The target is the probable ATP synthase epsilon subunit from Planctomycetia.

Target sequence: MNLTLNTPNEIVLNLTVNKVVAEGTHGSFCLLPRHVDFLAALVPGLLSWVDETGKESFAAVGNGILVKRANDVYVSAEAASHGTELEELRRLVREEFSQMDEQQRAAHTAVARLEADFLRRTMALTEDHVV

Starting minibinder sequence: SIYAISRFNLPELTLEELKELLKDTVSDLKEIFKSLGIKSPEAKEVVSKMEKAVSEIILEAIKEKEEEEN

This is the structural model for those sequences.
Amino acid sequence: MNLTLNTPNEIVLNLTVNKVVAEGTHGSFCLLPRHVDFLAALVPGLLSWVDETGKESFAAVGNGILVKRANDVYVSAEAASHGTELEELRRLVREEFSQMDEQQRAAHTAVARLEADFLRRTMALTEDHVV
Amino acid sequence: SIYAISRFNLPELTLEELKELLKDTVSDLKEIFKSLGIKSPEAKEVVSKMEKAVSEIILEAIKEKEEEEN
């Protein structure tokens, strides 16, 4: 499974992974190579992945979008940082990335519309079948 | 799946619902990426791939629905 992470100015990650964990607006979710195609809005939080050797790594990410299409996982986020200790990444999420929302008000509105569009249409069908 | 593009949910929609979903989704994604401030050529290429991937998922569902109705 290929993971690509970008910010506005650069590609931050581009590697092969066996697992991705991210923070969506409704909680954490996990993607494995055989998972169905997926679209999610991300909140500021940790992104984690497991590489081909089984090594787990972490990045701090801001608000963004995740798309899984077959073997490809794309993450586009307003900010990202990696390559430091987990506790520092958690501090970045709490202190820096969570404070960026004021600049991205239009993004928040568009994310809310995207979620509402999908939830209303699929929730009507899913609620008939969800226990 | 917490969020709205699941292949099992798309077959439940009508053709007209799928066409509206495609239009609304592509529009919302473009607005989101614009608001994120995507600048570099490399980042623009990635978000373009993301938009295409989402469009393809919904278009495949539209194509399957059209074949069933014929």
């Amino acid at each position: 499974m290929n993971l690509t992470l970008n910010t506005p100015n650069e590609i931050v990650l581009n590697l092969t992974v066996n697992k991705v964990v991210a923070e969506g607006t409704h909680g954490s979710f996990c993607l494995l190579p055989r998972h169905v195609d997926f679209l999610a809005a991300l909140v500021p939080g940790l992104l984690s992945w497991v590489d081909e050797t089984g090594k787990e790594s972490f990045a701090a990410v801001g608000n963004g979008i995740l798309v899984k299409r077959a073997n490809d996982v794309y993450v586009s986020a307003e900010a990202a940082s990696h390559g430091t200790e987990l506790e520092e990444l958690r501090r970045l999420v709490r202190e820096e990335f969570s404070q960026m929302d004021e600049q991205q008000r239009a993004a928040h509105t568009a994310v809310a519309r995207l979620e509402a569009d999908f939830l209303r249409r699929t929730m009507a069908l899913t609620e008939d079948h969800v226990v | 799946s917490i969020y709205a593009i699941s292949r099992f949910n798309l077959p439940e929609l009508t053709l007209e619902e799928l066409k509206e979903l495609l239009k609304d989704t592509v529009s919302d994604l473009k607005e989101i990426f614009k608001s994120l401030g995507i600048k570099s050529p490399e980042a623009k290429e990635v978000v373009s791939k993301m938009e295409k991937a989402v469009s393809e998922i919904i278009l495949e569902a539209i194509k399957e629905k059209e074949e069933e109705e014929n």

All structures and binding outcomes described here are computed predictions, not measurements.

Q: Would p.Met50Thr be predicted to mature the affinity of the template (the best design so far, here the starting binder)?

A: No, it erodes predicted affinity, and the template stands. Met50, in the binder's third helix, lies against target Ile65, Val67, Tyr74 and Ser76. Threonine keeps only Val67 and Tyr74, and binder Ile32 also loses touch with Ile65. A short, polar side chain probably cannot cover this largely hydrophobic strand surface as the long, flexible methionine does.

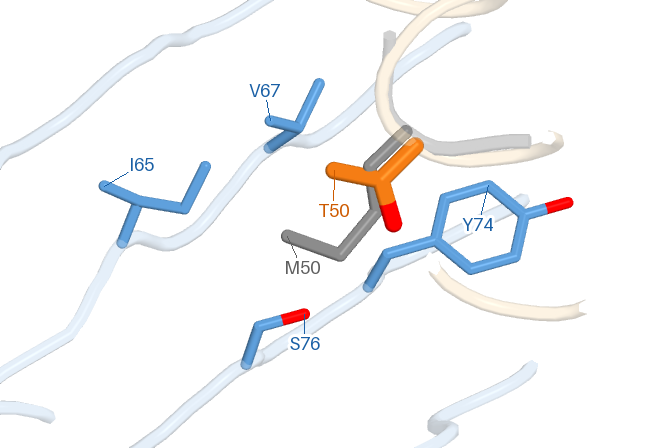
The p.Met50Thr swap, with the old side chain gray, the new one orange, and target Ile65, Val67, Tyr74 and Ser76 blue. In every panel, a dashed line is a polar contact in that particular model; the text counts only contacts that most of the models share.

Q: Is predicted binding preserved in the variant with p.Leu29Phe, p.Ile38Ser and p.Ala53Arg?

A: No, it is predicted to fall sharply, and the variant is dropped. It has no reliable bound position, so its new contacts are unknown. In the template, Leu29 in the second helix and Ile38 in the following loop only graze the target, while Ala53 in the third helix rests on target Arg69. An arginine there might crowd and repel Arg69, but any of the swaps could be responsible.

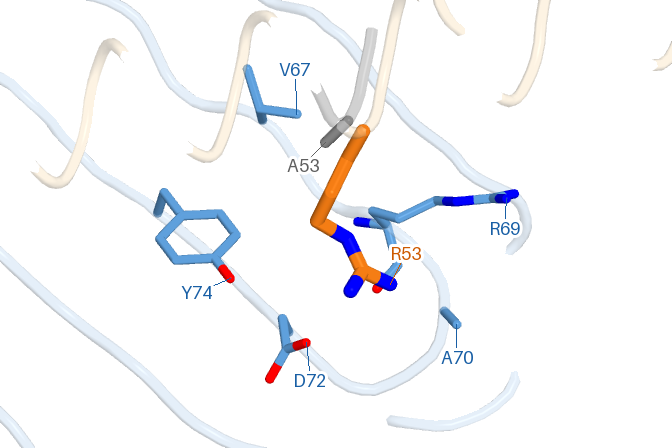
The p.Ala53Arg swap, laid onto the template's pose, with target Val67, Arg69, Asp72 and Tyr74.

Q: Are p.Glu20Lys, p.Leu21Glu and p.Met50Thr together likely to make the binder stickier toward the target?

A: No, it is predicted to be far less sticky, so the template stays. In the binder's second helix, Glu20 brushes target Arg121, whereas Lys20 finds no lasting partner. Leu21 sits against target Phe118 and Arg121, and Glu21 trades that packing for a salt bridge to Arg121. Thr50 again loses target Ile65 and Ser76. The decline exceeds that of p.Met50Thr alone, suggesting that one or both of the other swaps add a cost despite the salt bridge.

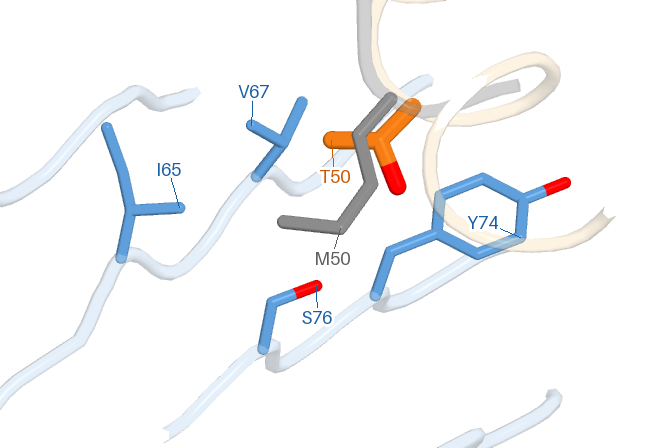
The p.Met50Thr swap in this variant, with target Ile65, Val67, Tyr74 and Ser76.

Q: Is complex formation predicted to be favoured or disfavoured by p.Leu13Met?

A: Neither; predicted formation is about the same, and leucine is retained. This binder loop residue touches target Arg121 and Leu125 as leucine, but only Arg121 as methionine. Both side chains are hydrophobic and similar in size, and the Leu125 contact seems to matter little.

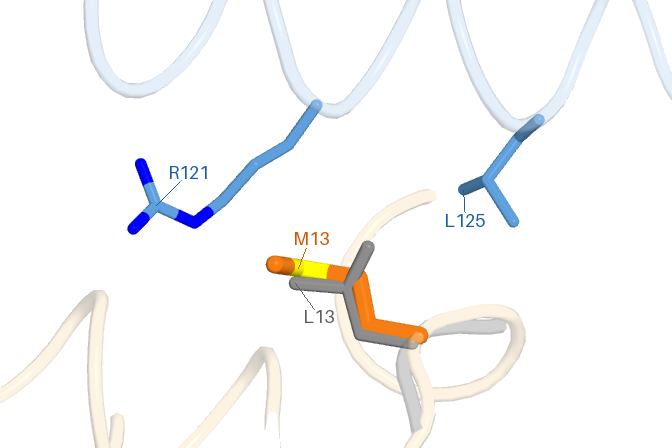
The p.Leu13Met swap with target Arg121 and Leu125.

Q: How does the p.Phe8Asp variant compare with the template in predicted affinity?

A: It outperforms the template in the prediction and takes its place. Phe8, in the binder's first helix, has no consistent target contact, whereas Asp8 settles against target Val36. Nearby, binder Ser6 gains target Phe38, and binder Arg7 forms a backbone-to-backbone hydrogen bond with target Asp37, although binder Thr25 loses target Phe118. Valine offers aspartate no charge partner, so the benefit may come from a smaller side chain letting this stretch lie closer to the target.

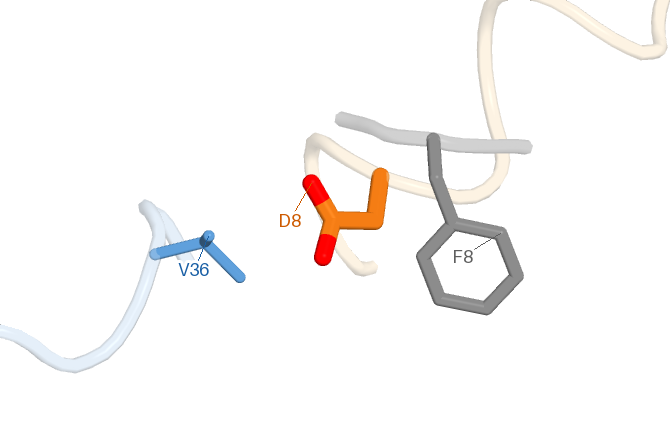
The p.Phe8Asp swap with target Val36.

Q: Does p.Ala43Ser hurt or help predicted binding?

A: Neither, by this prediction, so alanine stays. Ala43, in the binder's third helix, nestles against target Asn6. Serine instead hydrogen bonds to the backbone of target Thr7 and Glu10. Those bonds may merely repay the cost of taking polar groups out of water.

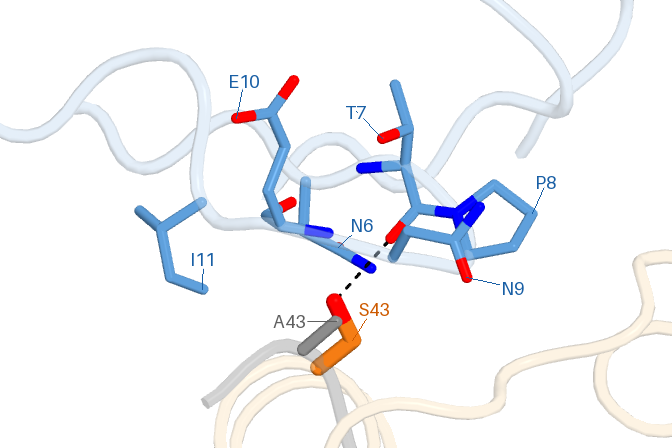
The p.Ala43Ser swap with target Asn6, Thr7 and Glu10.

Q: Would p.Ala4Leu, p.Leu13Asp and p.Val47Leu together count as affinity-maturing in the model?

A: No, they erode predicted affinity severely and are discarded. Ala4, in the binder's strand, touches target Phe38 and Ala40, while Leu4 keeps only Phe38. Binder positions 13, in a loop, and 47, in the third helix, have only glancing contacts before and after. The backbone hydrogen bonds from binder Ile5 to target Leu39 and from binder Arg7 to target Asp37 both disappear. Leucine's bulk may pry the strand away, though its effect is not isolated.

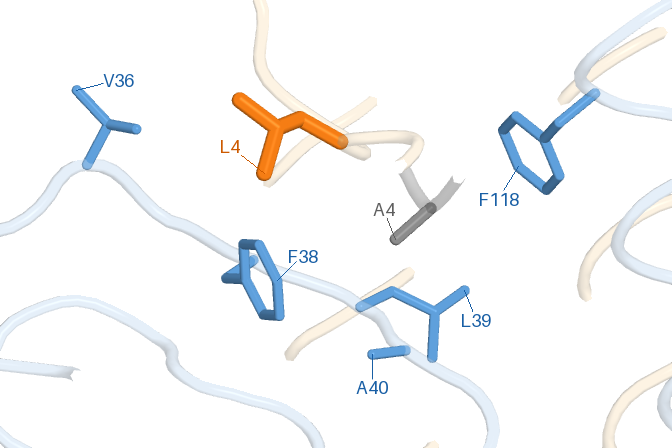
The p.Ala4Leu swap with target Phe38, Leu39 and Ala40.

Q: Is modelled binding preserved with p.Ile2Trp, p.Tyr3His and p.Met50Tyr?

A: No, modelled binding is greatly reduced, and the template is unchanged. In the binder's opening loop, Trp2 keeps isoleucine's contacts with target Phe29 and Phe38 and adds His35. His3 stays on target His26 but exchanges Glu115 for Leu119. Tyr50 loses target Ser76, reaches Leu39 and Leu66, and hydrogen bonds to the Leu66 backbone. These richer contacts do not explain the decline. The large rings may disturb the fit, since binder Ser6 leaves target Phe38 and binder Leu29 leaves target Ile65.

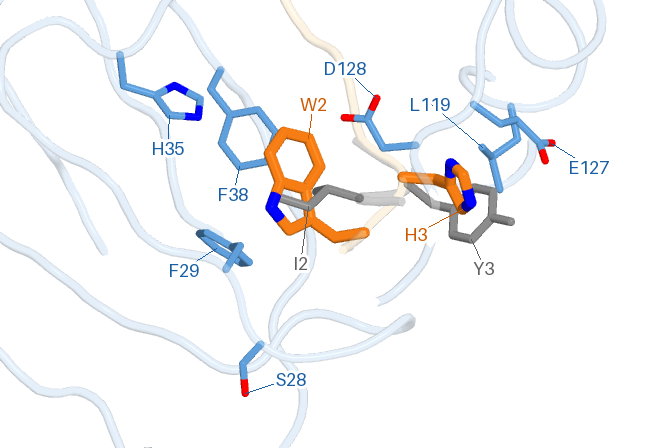
The p.Ile2Trp and p.Tyr3His swaps with target Phe29, His35, Phe38 and Leu119.

Q: Are p.Tyr3Gln, p.Ala4Glu and p.Met50Thr likely to make the binder stickier?

A: No, it is expected to be less sticky, and the swaps are set aside. Binder Tyr3 leans on target His26 and Glu115, but glutamine only skims His26 and Leu119. Binder Glu4 keeps target Phe38 and Ala40 and adds a hydrogen bond to His26. Thr50 once more gives up target Ile65 and Ser76. That swap was unfavourable alone and may account for this result, leaving the other two hard to judge.

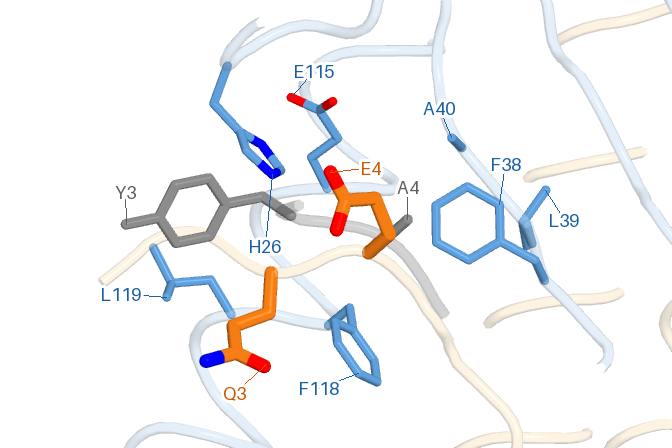
The p.Tyr3Gln and p.Ala4Glu swaps with target His26, Phe38, Ala40, Glu115 and Leu119.

Q: Does the model favour or disfavour complex formation with p.Ile32Tyr?

A: Neither; predicted formation hardly changes, and the template remains. Ile32, in the binder's second helix, contacts target Ile65, Ala110, Val111 and Leu114. Tyrosine keeps only Ile65 and Val111. Elsewhere, binder Phe33 loses target Ile65, while binder Ile38 gains target Pro8. Gains and losses may cancel, and the position appears to have room for a larger side chain.

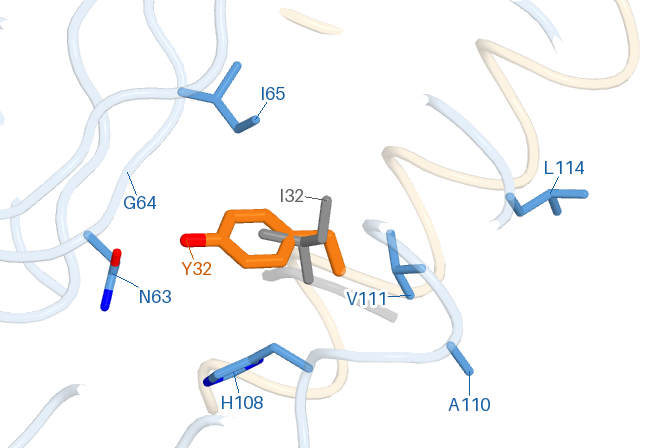
The p.Ile32Tyr swap with target Ile65, Ala110, Val111 and Leu114.

Q: How does the predicted affinity of the p.Phe33His variant compare with the template's?

A: It falls short in the prediction, so phenylalanine is kept. From the binder's second helix, Phe33 presses on target Ile65 and Ser76, the same patch that binder Met50 uses. Histidine scarcely reaches either. Its smaller, more polar ring is probably a poorer cover for the hydrophobic Ile65.

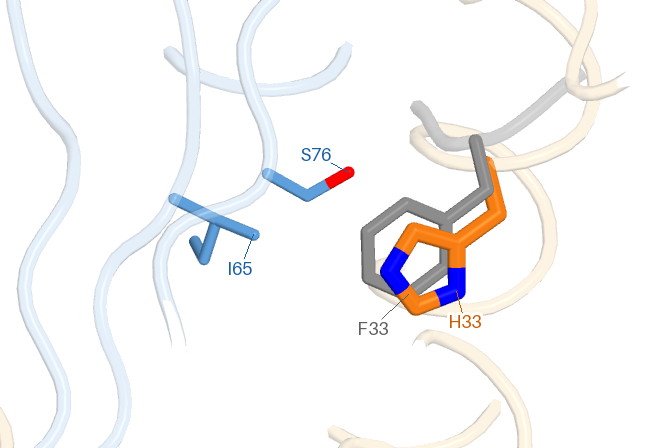
The p.Phe33His swap with target Ile65 and Ser76.

Q: Say whether p.Ala4Glu, p.Ile32Lys and p.Leu36Met together hurt or help predicted binding.

A: They help predicted binding, and this variant becomes the template. Binder Glu4 keeps target Phe38 but loses Ala40. Binder Lys32 gives up target Ala110, Val111 and Leu114, stays on Ile65, and forms a salt bridge with Glu78. Lysine suits such a spot, with a hydrocarbon stem for packing and a charged tip for the acid. Further along the second helix, Met36 extends leucine's contact with target Glu78 to Ser76 and Ala77.

The binder also shifts. Its Tyr3 gains a backbone hydrogen bond with target Ala41, while contacts from its Ile5 and Leu21 to target Phe118 vanish, as does the salt bridge from its Asp24 to target Arg121. No single swap can be credited.

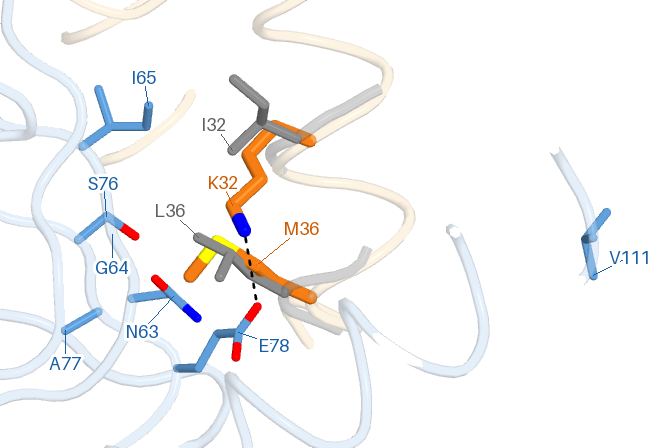
The p.Ile32Lys and p.Leu36Met swaps with target Ile65, Ser76, Ala77 and Glu78.

Q: Would p.Glu4Asp, p.Ser40Thr and p.Glu42Val be predicted to mature affinity?

A: No, predicted affinity stays about flat, and none is adopted. Binder Asp4 trades target Phe38 for Ala40 and hydrogen bonds to His26 and the Ala41 backbone, while binder Tyr3 loses its own bond to Ala41. In the binder's loop, Thr40 still touches target Asn9 but lacks serine's hydrogen bonds to the Pro8 and Asn9 backbone. Binder Val42 meets target Ile11, as glutamate does. The bonds made and broken may roughly balance.

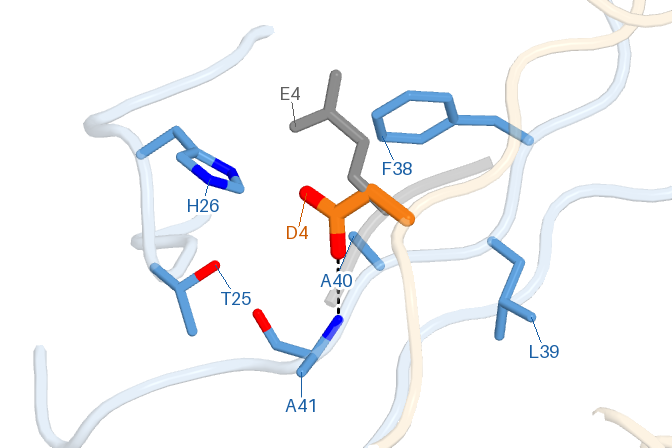
The p.Glu4Asp swap with target His26, Phe38, Ala40 and Ala41.

Q: Is predicted binding preserved with p.Met36Ala, p.Glu42Asp and p.Ala43Pro?

A: No, it is predicted to drop steeply, so the template holds. Binder Ala36 loses methionine's reach across target Ser76, Ala77 and Glu78, and only brushes Pro8. Binder Asp42 keeps target Ile11, while binder Pro43 moves from target Asn6 to Pro8 and Glu10. The binder shifts, and its Ile2 and Ile5 stop packing against target Leu39. The shortened side chain at 36 and a proline that may distort the third helix are both plausible causes.

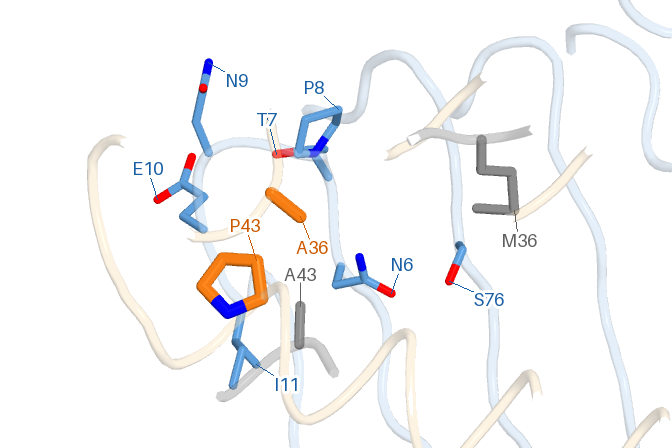
The p.Met36Ala and p.Ala43Pro swaps with target Asn6, Pro8, Glu10 and Ser76.

Q: Are p.Lys39Met, p.Ala43Leu and p.Met50Lys likely to make the binder stickier?

A: No, it is expected to be much less sticky, and the variant is dropped. Binder Met39 lacks the backbone hydrogen bond that the loop's Lys39 makes with target Pro8. The bulkier binder Leu43 keeps target Asn6 and adds Asn9 and Glu10. Binder Lys50 hydrogen bonds to target Ser76 and keeps Tyr74, but abandons Ile65 and Val67. The binder moves, losing its backbone bonds to target Ala41 and Asp37. A charge on the hydrophobic patch is a likely liability, although the swaps cannot be separated.

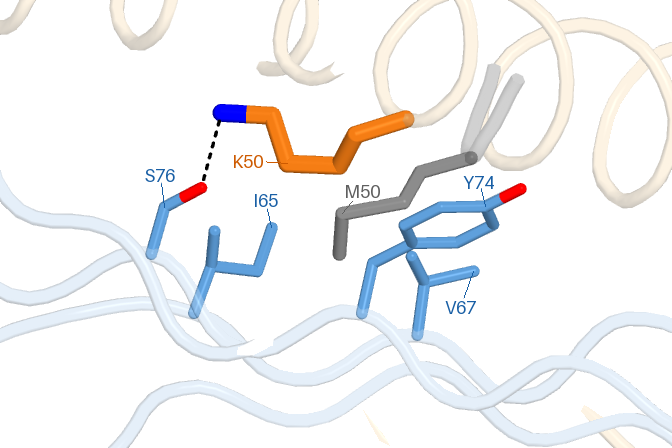
The p.Met50Lys swap with target Ile65, Val67, Tyr74 and Ser76.

Q: Is complex formation predicted to be favoured or disfavoured by p.Ile5Lys?

A: It is strongly disfavoured in the prediction, and isoleucine stays. Ile5, in the binder's strand, both packs against target Leu39 and hydrogen bonds to it backbone to backbone. Lysine makes no stable contact. The binder shifts, and its Ile2, Tyr3 and Glu4 lose target Leu39, Ala41 and Phe38, respectively. A branched hydrophobic side chain suits both a strand and a leucine partner, so Ile5 probably anchors the whole segment.

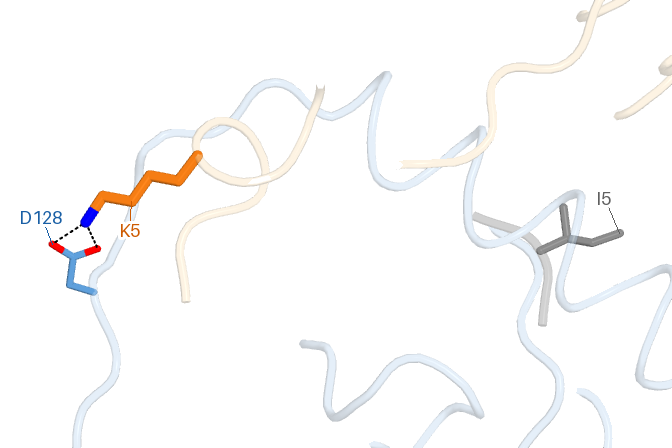
The p.Ile5Lys swap, with the template laid onto the new pose and target Asp128 drawn.

The best design overall carries p.Ala4Glu, p.Phe8Asp, p.Ile32Lys and p.Leu36Met. It has a confidently modelled interface and is predicted to bind far better than the starting binder.

Final sequence: SIYEISRDNLPELTLEELKELLKDTVSDLKEKFKSMGIKSPEAKEVVSKMEKAVSEIILEAIKEKEEEEN

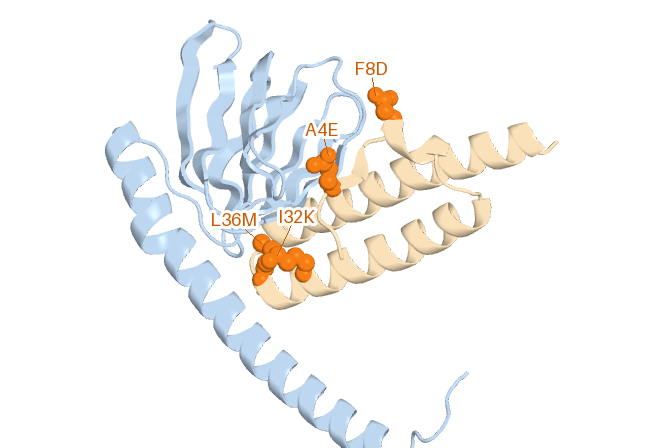
The final complex, with the target pale blue, the binder pale orange, and side chains that differ from the start as orange spheres.

Q: What does this target want from a binder?

A: The predictions favour a binder strand lying along target Asp37 to Ala41, held by backbone hydrogen bonds from binder positions 3, 5 and 7. They favour hydrophobic isoleucine at binder position 5 against target Leu39, and small, polar aspartate over phenylalanine at binder position 8.

On the target patch of Ile65, Val67, Tyr74 and Ser76, they favour substantial nonpolar side chains, namely binder Met50 and Phe33. Binder Lys32 and Met36 reach target Glu78, though their benefit is seen only jointly with Glu4. In the final model, binder Lys39 and Ser40 bond to the backbone of target Pro8 and Asn9, and binder Glu56 and Glu60 pair with target Arg69. Binder position 43 accepts small alanine or serine.

The predictions argue against lysine at binder position 5, histidine at 33 and threonine at 50. With less certainty, because the swaps come in groups, they also discourage leucine at 4, alanine at 36, proline or leucine at 43, tyrosine or lysine at 50, and arginine at 53. Added contacts or hydrogen bonds alone do not reliably improve predicted binding.